# Redesigning a minibinder for a DinB family protein

The target is a DinB family protein from Bacteroidota: MKQIPRPLPGTYPAYYASYISDLVGEDLSAALRYVSEDEWRTQEMVPDELWNHRYAPGKWTIKEVFQHIVDVERVFSYRALCIARNERASLPGMDENAYQDESRAGERTVPSIMREMEAVRHSTMELFDNFDDKALSRSGIANGNQITVPALGWIIAGHSAHHMRIIRERYLVQPLPSHGAAFTKALVR

The starting minibinder is: EEELTPAEEEMLEMFYRYFYGPNGERRRKYYFPEEFFRGSPREAFIRFRDSEDFEEISGRIFP

Predicted structure:
Amino acid sequence: MKQIPRPLPGTYPAYYASYISDLVGEDLSAALRYVSEDEWRTQEMVPDELWNHRYAPGKWTIKEVFQHIVDVERVFSYRALCIARNERASLPGMDENAYQDESRAGERTVPSIMREMEAVRHSTMELFDNFDDKALSRSGIANGNQITVPALGWIIAGHSAHHMRIIRERYLVQPLPSHGAAFTKALVR
Amino acid sequence: EEELTPAEEEMLEMFYRYFYGPNGERRRKYYFPEEFFRGSPREAFIRFRDSEDFEEISGRIFP
């Protein structure tokens, strides 16, 4: 079975370095499994009343964040597929707000979103597991940036982990349960 | 003019393409008040990098 180690610096935009360096796992398959567990663990931590709540004006809801993670994984897997297949064209970026506006994530149930996330993750893992060395050596242009096939996989994992951390640090920062009534009113306010 | 690291210079380029390219006006209005983008794009990027919203918003706009 092919191992896909962390990509070297210079094979992805430097912005993603912390996303990749902070991940758990010796190879991409391990990193994706860890992130899947982190997504499910985080989902279990989210109180029902927070899934459709915005903690401040202009912020996404937790459902919208989860849908965004799924959308990005599909886009990055498409980029990986194209580049692995020797695509020479510069691949487009995505308009995350336009995608979010059309997703209607708030109308979906949490189980429905999680089922899509699971299906997409399975597809991602199969895609990368079947690339040969030649495909894994390729680079291309996506959203105006040079990037390699392995880097796209690792950024899929790192992008999800980043958002899971934001959810825990920003959305789930709540007073201890001894203030339940006050907690509920503060959230509504 | 503040000197940026090489990683920050790359991020500035991504920031510029996102907020000052096609659809830039709509994108700027979506995330911040108009005055947030006062001055040069470099000055706006530094303000973005140093903001409380940097980590959350950068994860949404740079994939």
């Amino acid at each position: 079975m092919k191992q896909i180690p962390r990509p070297l610096p210079g094979t992805y935009p430097a912005y993603y370095a912390s996303y990749i360096s902070d991940l758990v796992g010796e190879d991409l398959s391990a990193a994706l499994r860890y992130v899947s567990e982190d997504e499910w663990r985080t989902q279990e931590m989210v109180p029902d009343e927070l899934w459709n709540h915005r903690y401040a004006p202009g912020k996404w809801t937790i459902k919208e964040v989860f849908q965004h993670i799924v959308d990005v994984e599909r886009v990055f897997s498409y980029r990986a597929l194209c580049i692995a297949r020797n695509e020479r064209a510069s691949l487009p970026g995505m308009d995350e707000n336009a995608y979010q506006d059309e997703s209607r994530a708030g109308e979906r149930t949490v189980p429905s979103i999680m089922r899509e996330m699971e299906a997409v993750r399975h597809s991602t893992m199969e895609l990368f597991d079947n690339f040969d060395d030649k495909a894994l050596s390729r680079s291309g242009i996506a959203n105006g940036n040079q990037i390699t096939v392995p880097a796209l996989g690792w950024i899929i994992a790192g992008h999800s982990a980043h958002h899971m951390r934001i959810i825990r640090e920003r959305y789930l920062v709540q007073p201890l349960p001894s203030h339940g009534a006050a907690f509920t009113k503060a959230l509504v306010r | 003019e503040e000197e940026l690291t090489p990683a920050e210079e790359e991020m500035l380029e991504m920031f510029y393409r996102y907020f000052y390219g096609p659809n830039g006006e709509r994108r700027r209005k979506y995330y911040f008040p108009e005055e947030f983008f006062r001055g040069s794009p470099r000055e706006a990027f530094i303000r973005f990098r140093d903001s409380e919203d940097f980590e959350e918003i950068s994860g949404r706009i740079f994939p």

Every structure and outcome here is a computed prediction, and none has been checked by experiment.

1. F54D and E55L, in the binder's last helix, give a variant inferior by the score to the starting design, our first reference. F54 only grazes target Y15, while E55 forms a salt bridge with target R165 that leucine cannot make. The variant has no dependable pose, and either substitution could be responsible.

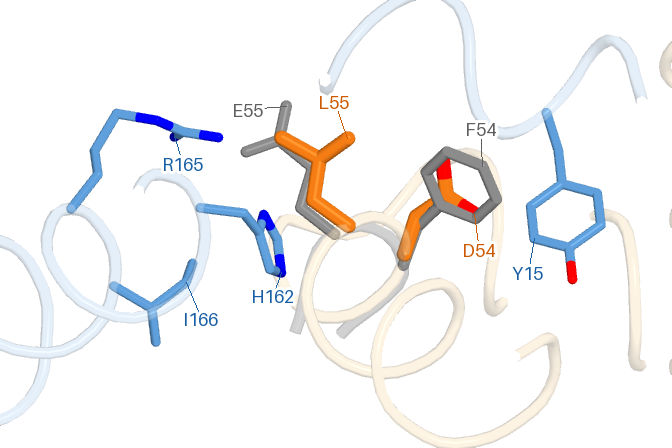
F54D and E55L near target Y15, H162 and R165, with old side chains gray, new ones orange and target residues blue. Dashes in these pictures mark polar contacts in a single prediction; the discussion ignores those that don't recur across predictions.

2. With S58F and R60K in the same helix, the design scores as inferior. S58 hydrogen-bonds to target Y15, and R60 rests against target W60. Phenylalanine adds bulk and removes the hydroxyl, which may be why the binder can no longer be placed reliably.

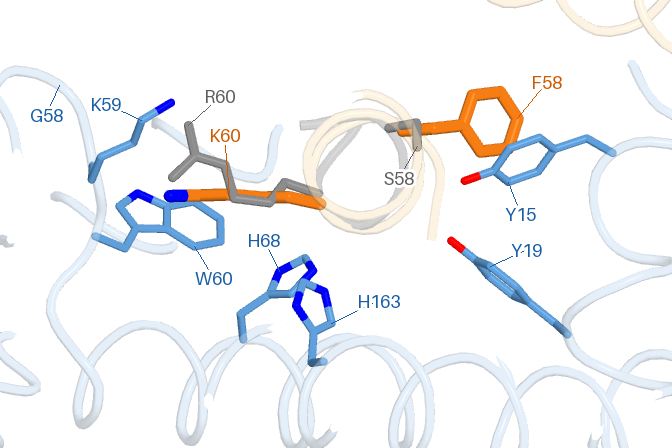
S58F and R60K, overlaid on the reference pose, near target Y15, Y19 and W60.

3. E10K and M14I, in the first helix, are inferior by the score. E10 hydrogen-bonds to the backbone of target A14, and M14 brushes target P13, Y16 and N145. A charge reversal and a branched side chain arrive together, and the resulting pose is too uncertain to separate their effects.

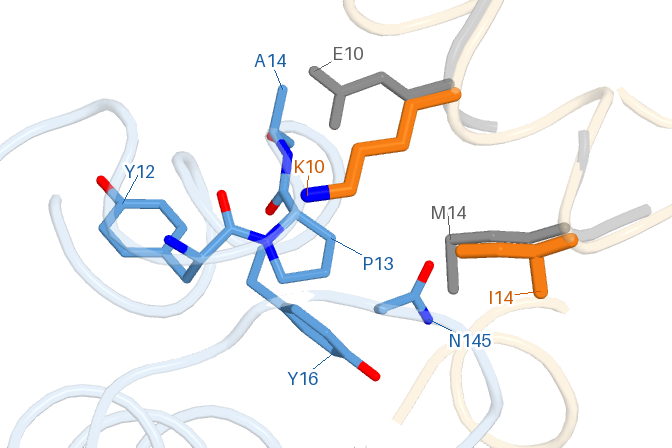
E10K and M14I, overlaid on the reference pose, near target P13, A14 and N145.

4. The score rates Y30F with R60L inferior. In the reference, Y30 in the second helix lies against target N97, and R60 against target W60. Both replacements strip away polar groups, but with no trustworthy pose, the contacts cannot explain the result.

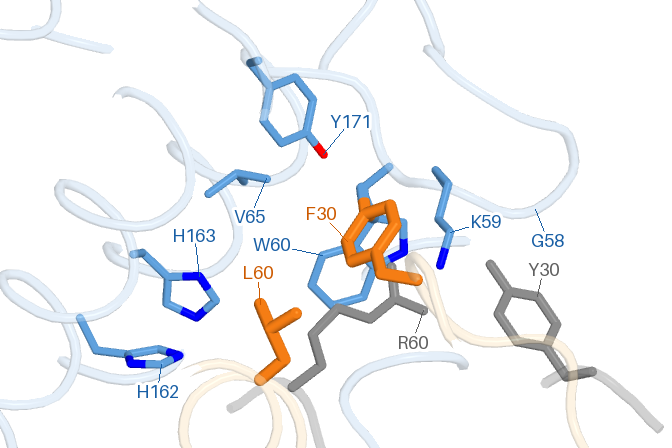
Y30F and R60L, with target K59, W60 and H163.

5. R26L and E56H yield an inferior design by the score. R26, in the second helix, pairs with target D95. E56, in the last, pairs with target K59 and hydrogen-bonds to target Y55 and Y171. Giving up these complementary charges plausibly leaves the binder without a settled position.

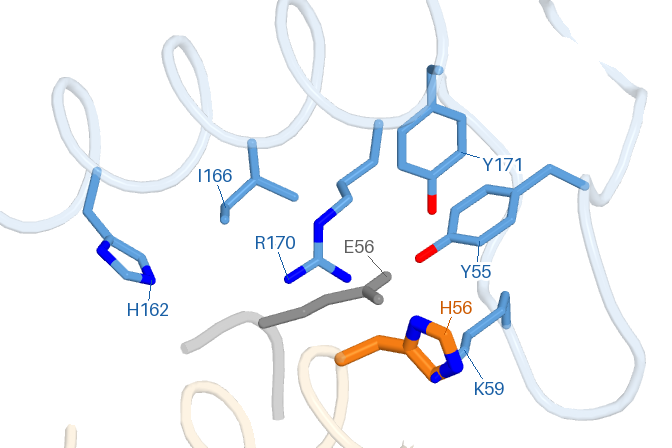
E56H, overlaid on the reference pose, near target Y55, K59 and Y171.

6. E56K and F62Y come out inferior by the score. F62, in the binder's tail, sits against target Y15 and gains a hydroxyl. Lysine at 56 would face target K59, probably turning attraction into repulsion, though no reliable pose emerges to show it.

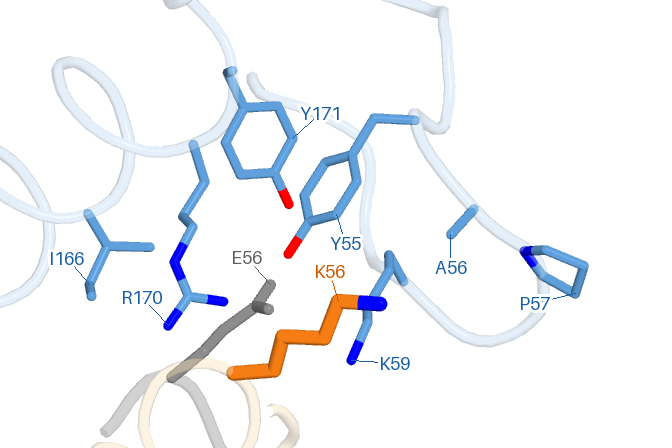
E56K, overlaid on the reference pose, near target Y55, K59 and R170.

7. Combining R26N with I57W is inferior by the score. Asparagine lacks the charge R26 offers target D95, and tryptophan is much larger than I57, which just reaches target K59 from the last helix. The modelled placement is unconvincing, and the cause remains open.

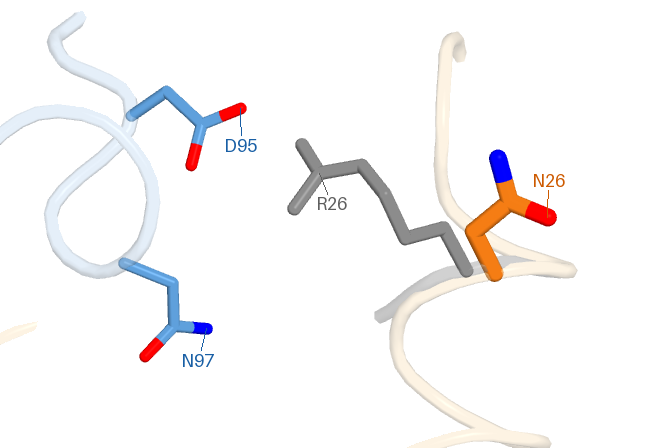
R26N, overlaid on the reference pose, near target D95 and N97.

8. Y30R and R60K make the design far superior by the score, and both carry forward into a new reference. R30 keeps the contact with target N97 and adds a hydrogen bond to it. K60 still leans on target W60, while the backbone of binder P63 gains a hydrogen bond to target R79. Arginine may suit the acidic stretch around target N97, but neither substitution is tested alone.

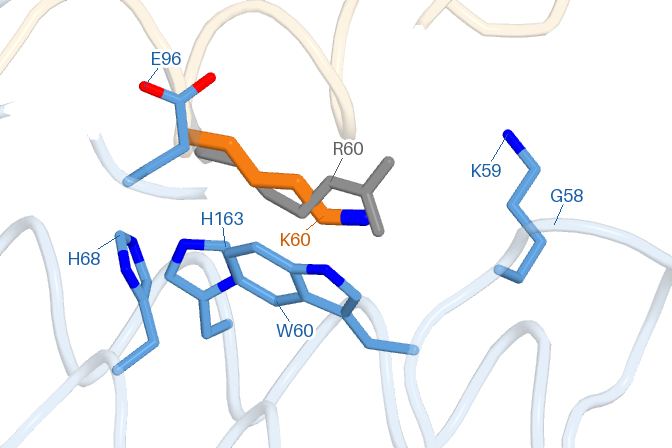
R60K among target W60, H68, E96 and H163.

9. Y18E with K60M is inferior to the new reference by the score. M60 stays against target W60, but position 18, in the first helix, trades its hydrogen bond and packing with target E96 for a bond to target N143, perhaps because like charges repel. Binder R27 picks up a salt bridge to that E96, while binder S58 and P63 lose their bonds to target Y15 and R79.

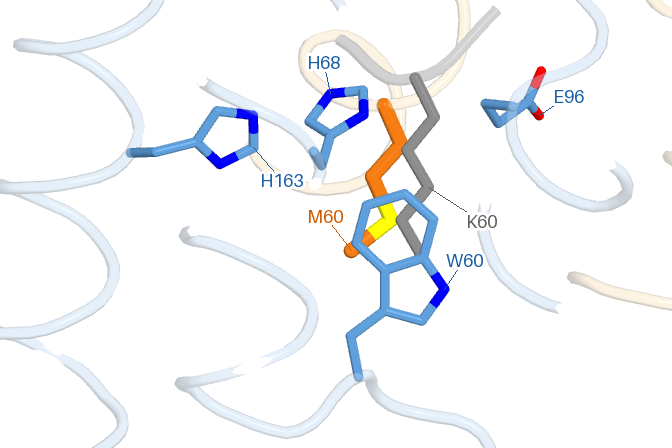
K60M among target W60, H68, E96 and H163.

10. E56K and F62Y, now on the round 8 reference, are far inferior by the score. Here E56 forms salt bridges with target K59 and R170, and F62 still rests on target Y15. The pose again becomes unreliable, consistent with a basic patch disfavoring lysine, although F62Y may contribute.

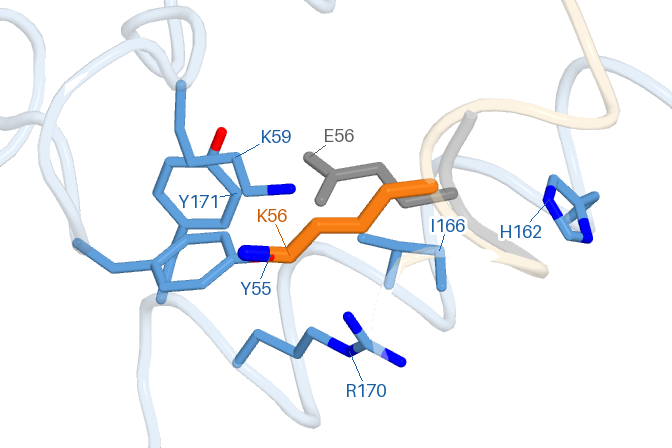
E56K, overlaid on the reference pose, near target K59, I166 and R170.

11. By the score, Y18F with R30H is far inferior. Phenylalanine lacks the hydroxyl that Y18 can offer target E96, and histidine is shorter and usually less charged than the arginine bonded to target N97. No credible pose remains, so the importance of these polar contacts is only an inference.

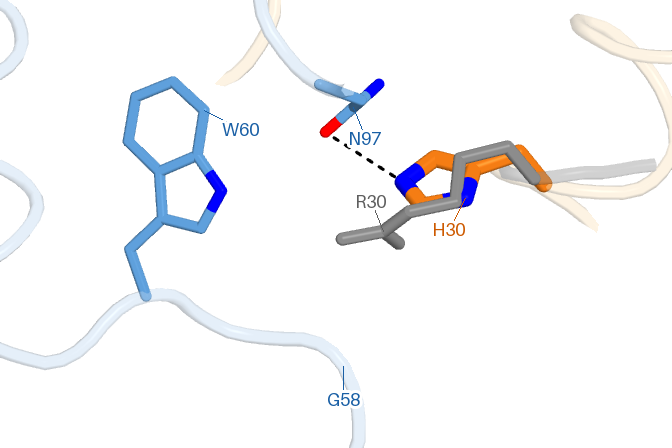
R30H, with target G58, W60 and N97.

12. E55D and P63I prove far superior by the score, and both join the reference. D55 keeps its backbone bond to target H162, giving up the salt bridge to target R165 but also an unfavorable approach to target E169. At the binder's tip, I63 retains proline's contacts with target V72, F76 and R79, reaches target M94, and adds a backbone bond to target N143. Isoleucine probably fills this hydrophobic pocket better, though the gain belongs to the pair.

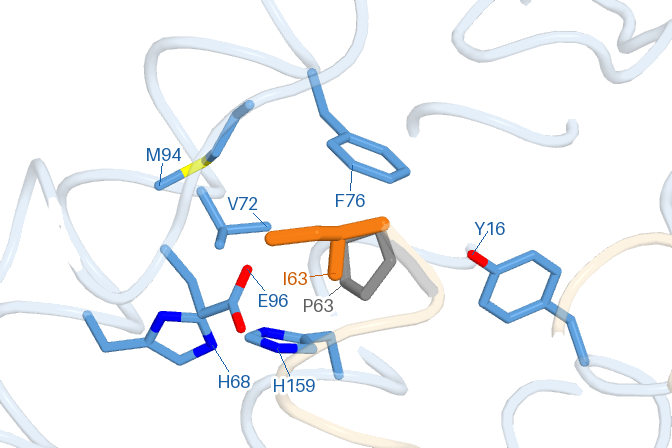
P63I among target V72, F76, M94 and H159.

13. M11Q and R26V leave the design far inferior by the score. Q11, in the first helix, still touches target Y15, but V26 loses the salt bridge to target D95 and finds no lasting partner. Binder S58 also lets go of target Y15, and binder M14 of target P13. Either the lost charge or the more polar residue at 11 could be at fault.

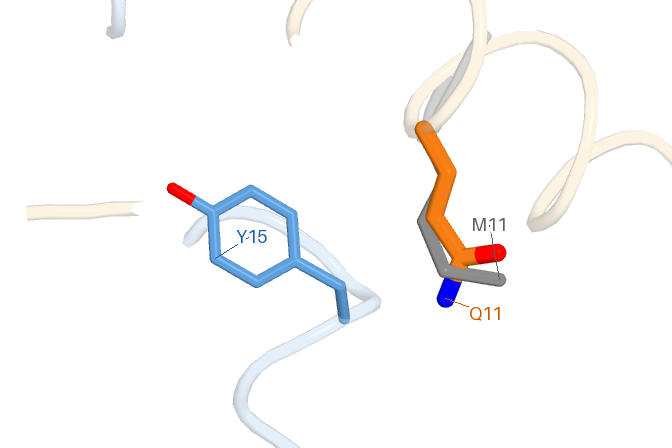
M11Q beside target Y15.

14. The score finds R17Q with E52W far inferior. W52, in the loop before the last helix, keeps its backbone bond to target R170 and adds packing there. Q17, in the first helix, loses arginine's contacts with target G144 and N145, and binder G59 loses its bond to target Y15. The extra packing apparently does not compensate.

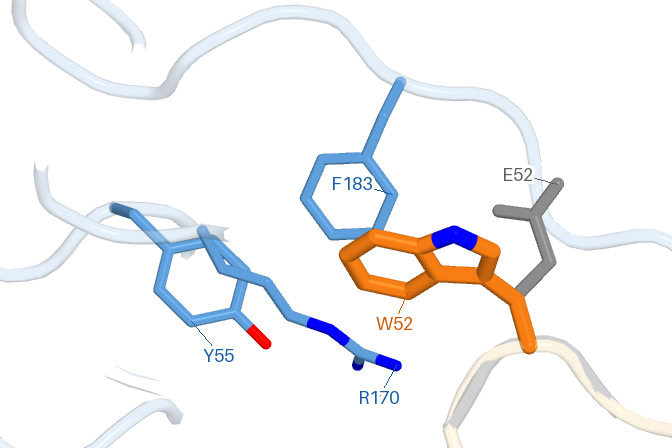
E52W near target Y55, R170 and F183.

15. R17S and G59L are far inferior by the score. Serine is probably too short to replace R17 at target G144 and N145. G59, in the last helix, bonds through its backbone to target Y15, H159 and H163, a close approach where leucine may be too bulky. The variant has no well-defined pose.

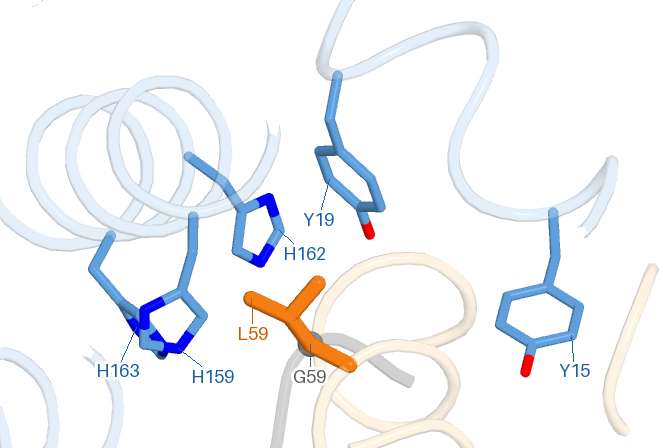
G59L near target Y15, H159, H162 and H163.

16. Pairing S58V with G59L gives a far inferior design by the score. V58 loses serine's bond and packing with target Y15 and only skims target Y19. L59 presses against that Y19 and the nearby histidines, but keeps only the backbone bond to target H159. Binder I63 also leaves target V72, suggesting that the added bulk displaces the tail.

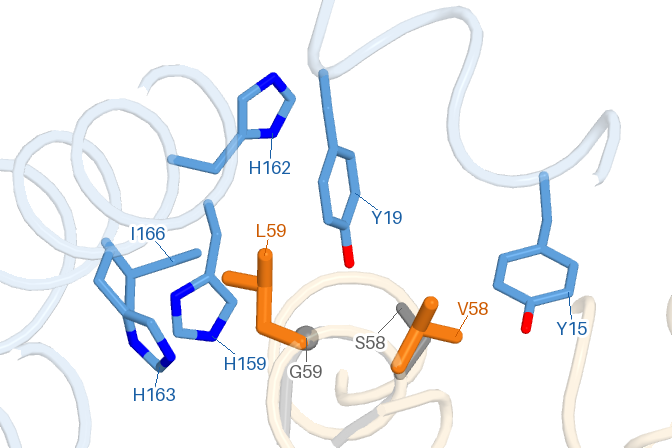
S58V and G59L among target Y15, Y19, H159 and H163.

17. E10K with K60Y scores as far inferior. K10 abandons target P13 and A14 for a hydrogen bond to target N145. Y60 extends its packing beyond target W60 to H68, E96 and H163. However, binder M14, R17 and S58 lose contacts with target P13, G144 and Y15, respectively, so the broader packing seems to come with a poorer fit elsewhere.

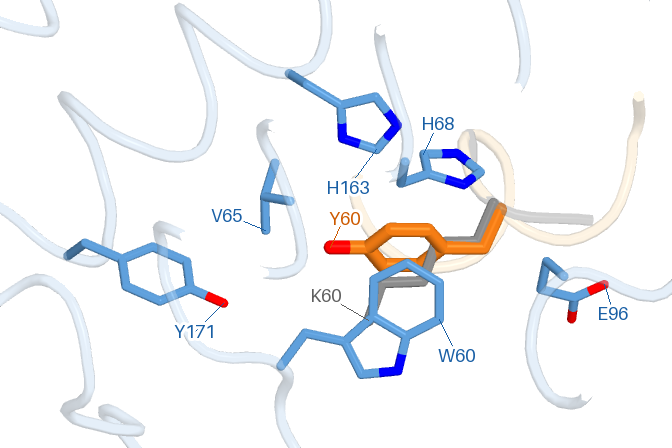
K60Y among target W60, H68, E96 and H163.

The best design is the round 12 reference, carrying Y30R, E55D, R60K and P63I. It is far superior to the start by the score, with a confidently predicted interface: EEELTPAEEEMLEMFYRYFYGPNGERRRKRYFPEEFFRGSPREAFIRFRDSEDFDEISGKIFI

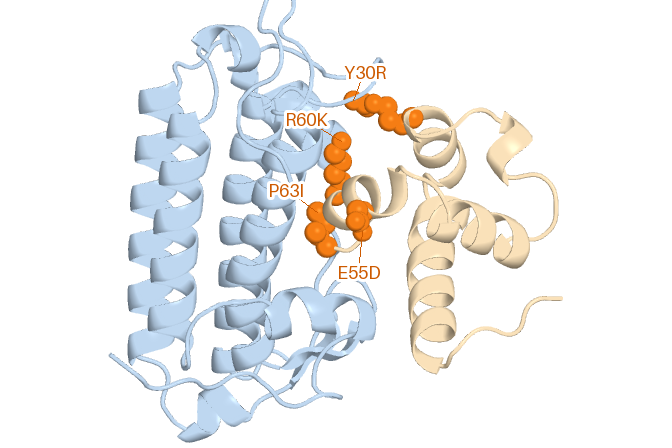
The whole final complex, with the target pale blue, the binder pale orange and side chains that differ from the start as orange spheres.

What does this target want? Substitutions came in pairs, so individual preferences are inferred. The predictions favor a close fit along the binder's last helix and tail: acidic E56 at target K59, small polar S58 at target Y15, and G59 against target H159 and H163. They favor the shorter acid D55, lysine at 60 against target W60, and hydrophobic I63 among target V72, F76 and M94.

On the target's acidic side, they favor binder R26 paired with D95, binder R30 reaching N97 and D101, and binder Y18 and Y31 hydrogen-bonding to E96. Binder E10, M11, M14 and F62 cover the target's stretch from P13 to Y16, while the long binder R17 reaches target N145.

The predictions argue against reversing the charge at binder positions 10 or 56, removing the arginines at 17 or 26, and enlarging 58 or 59. Extra packing does not appear to help when established contacts are lost along the way.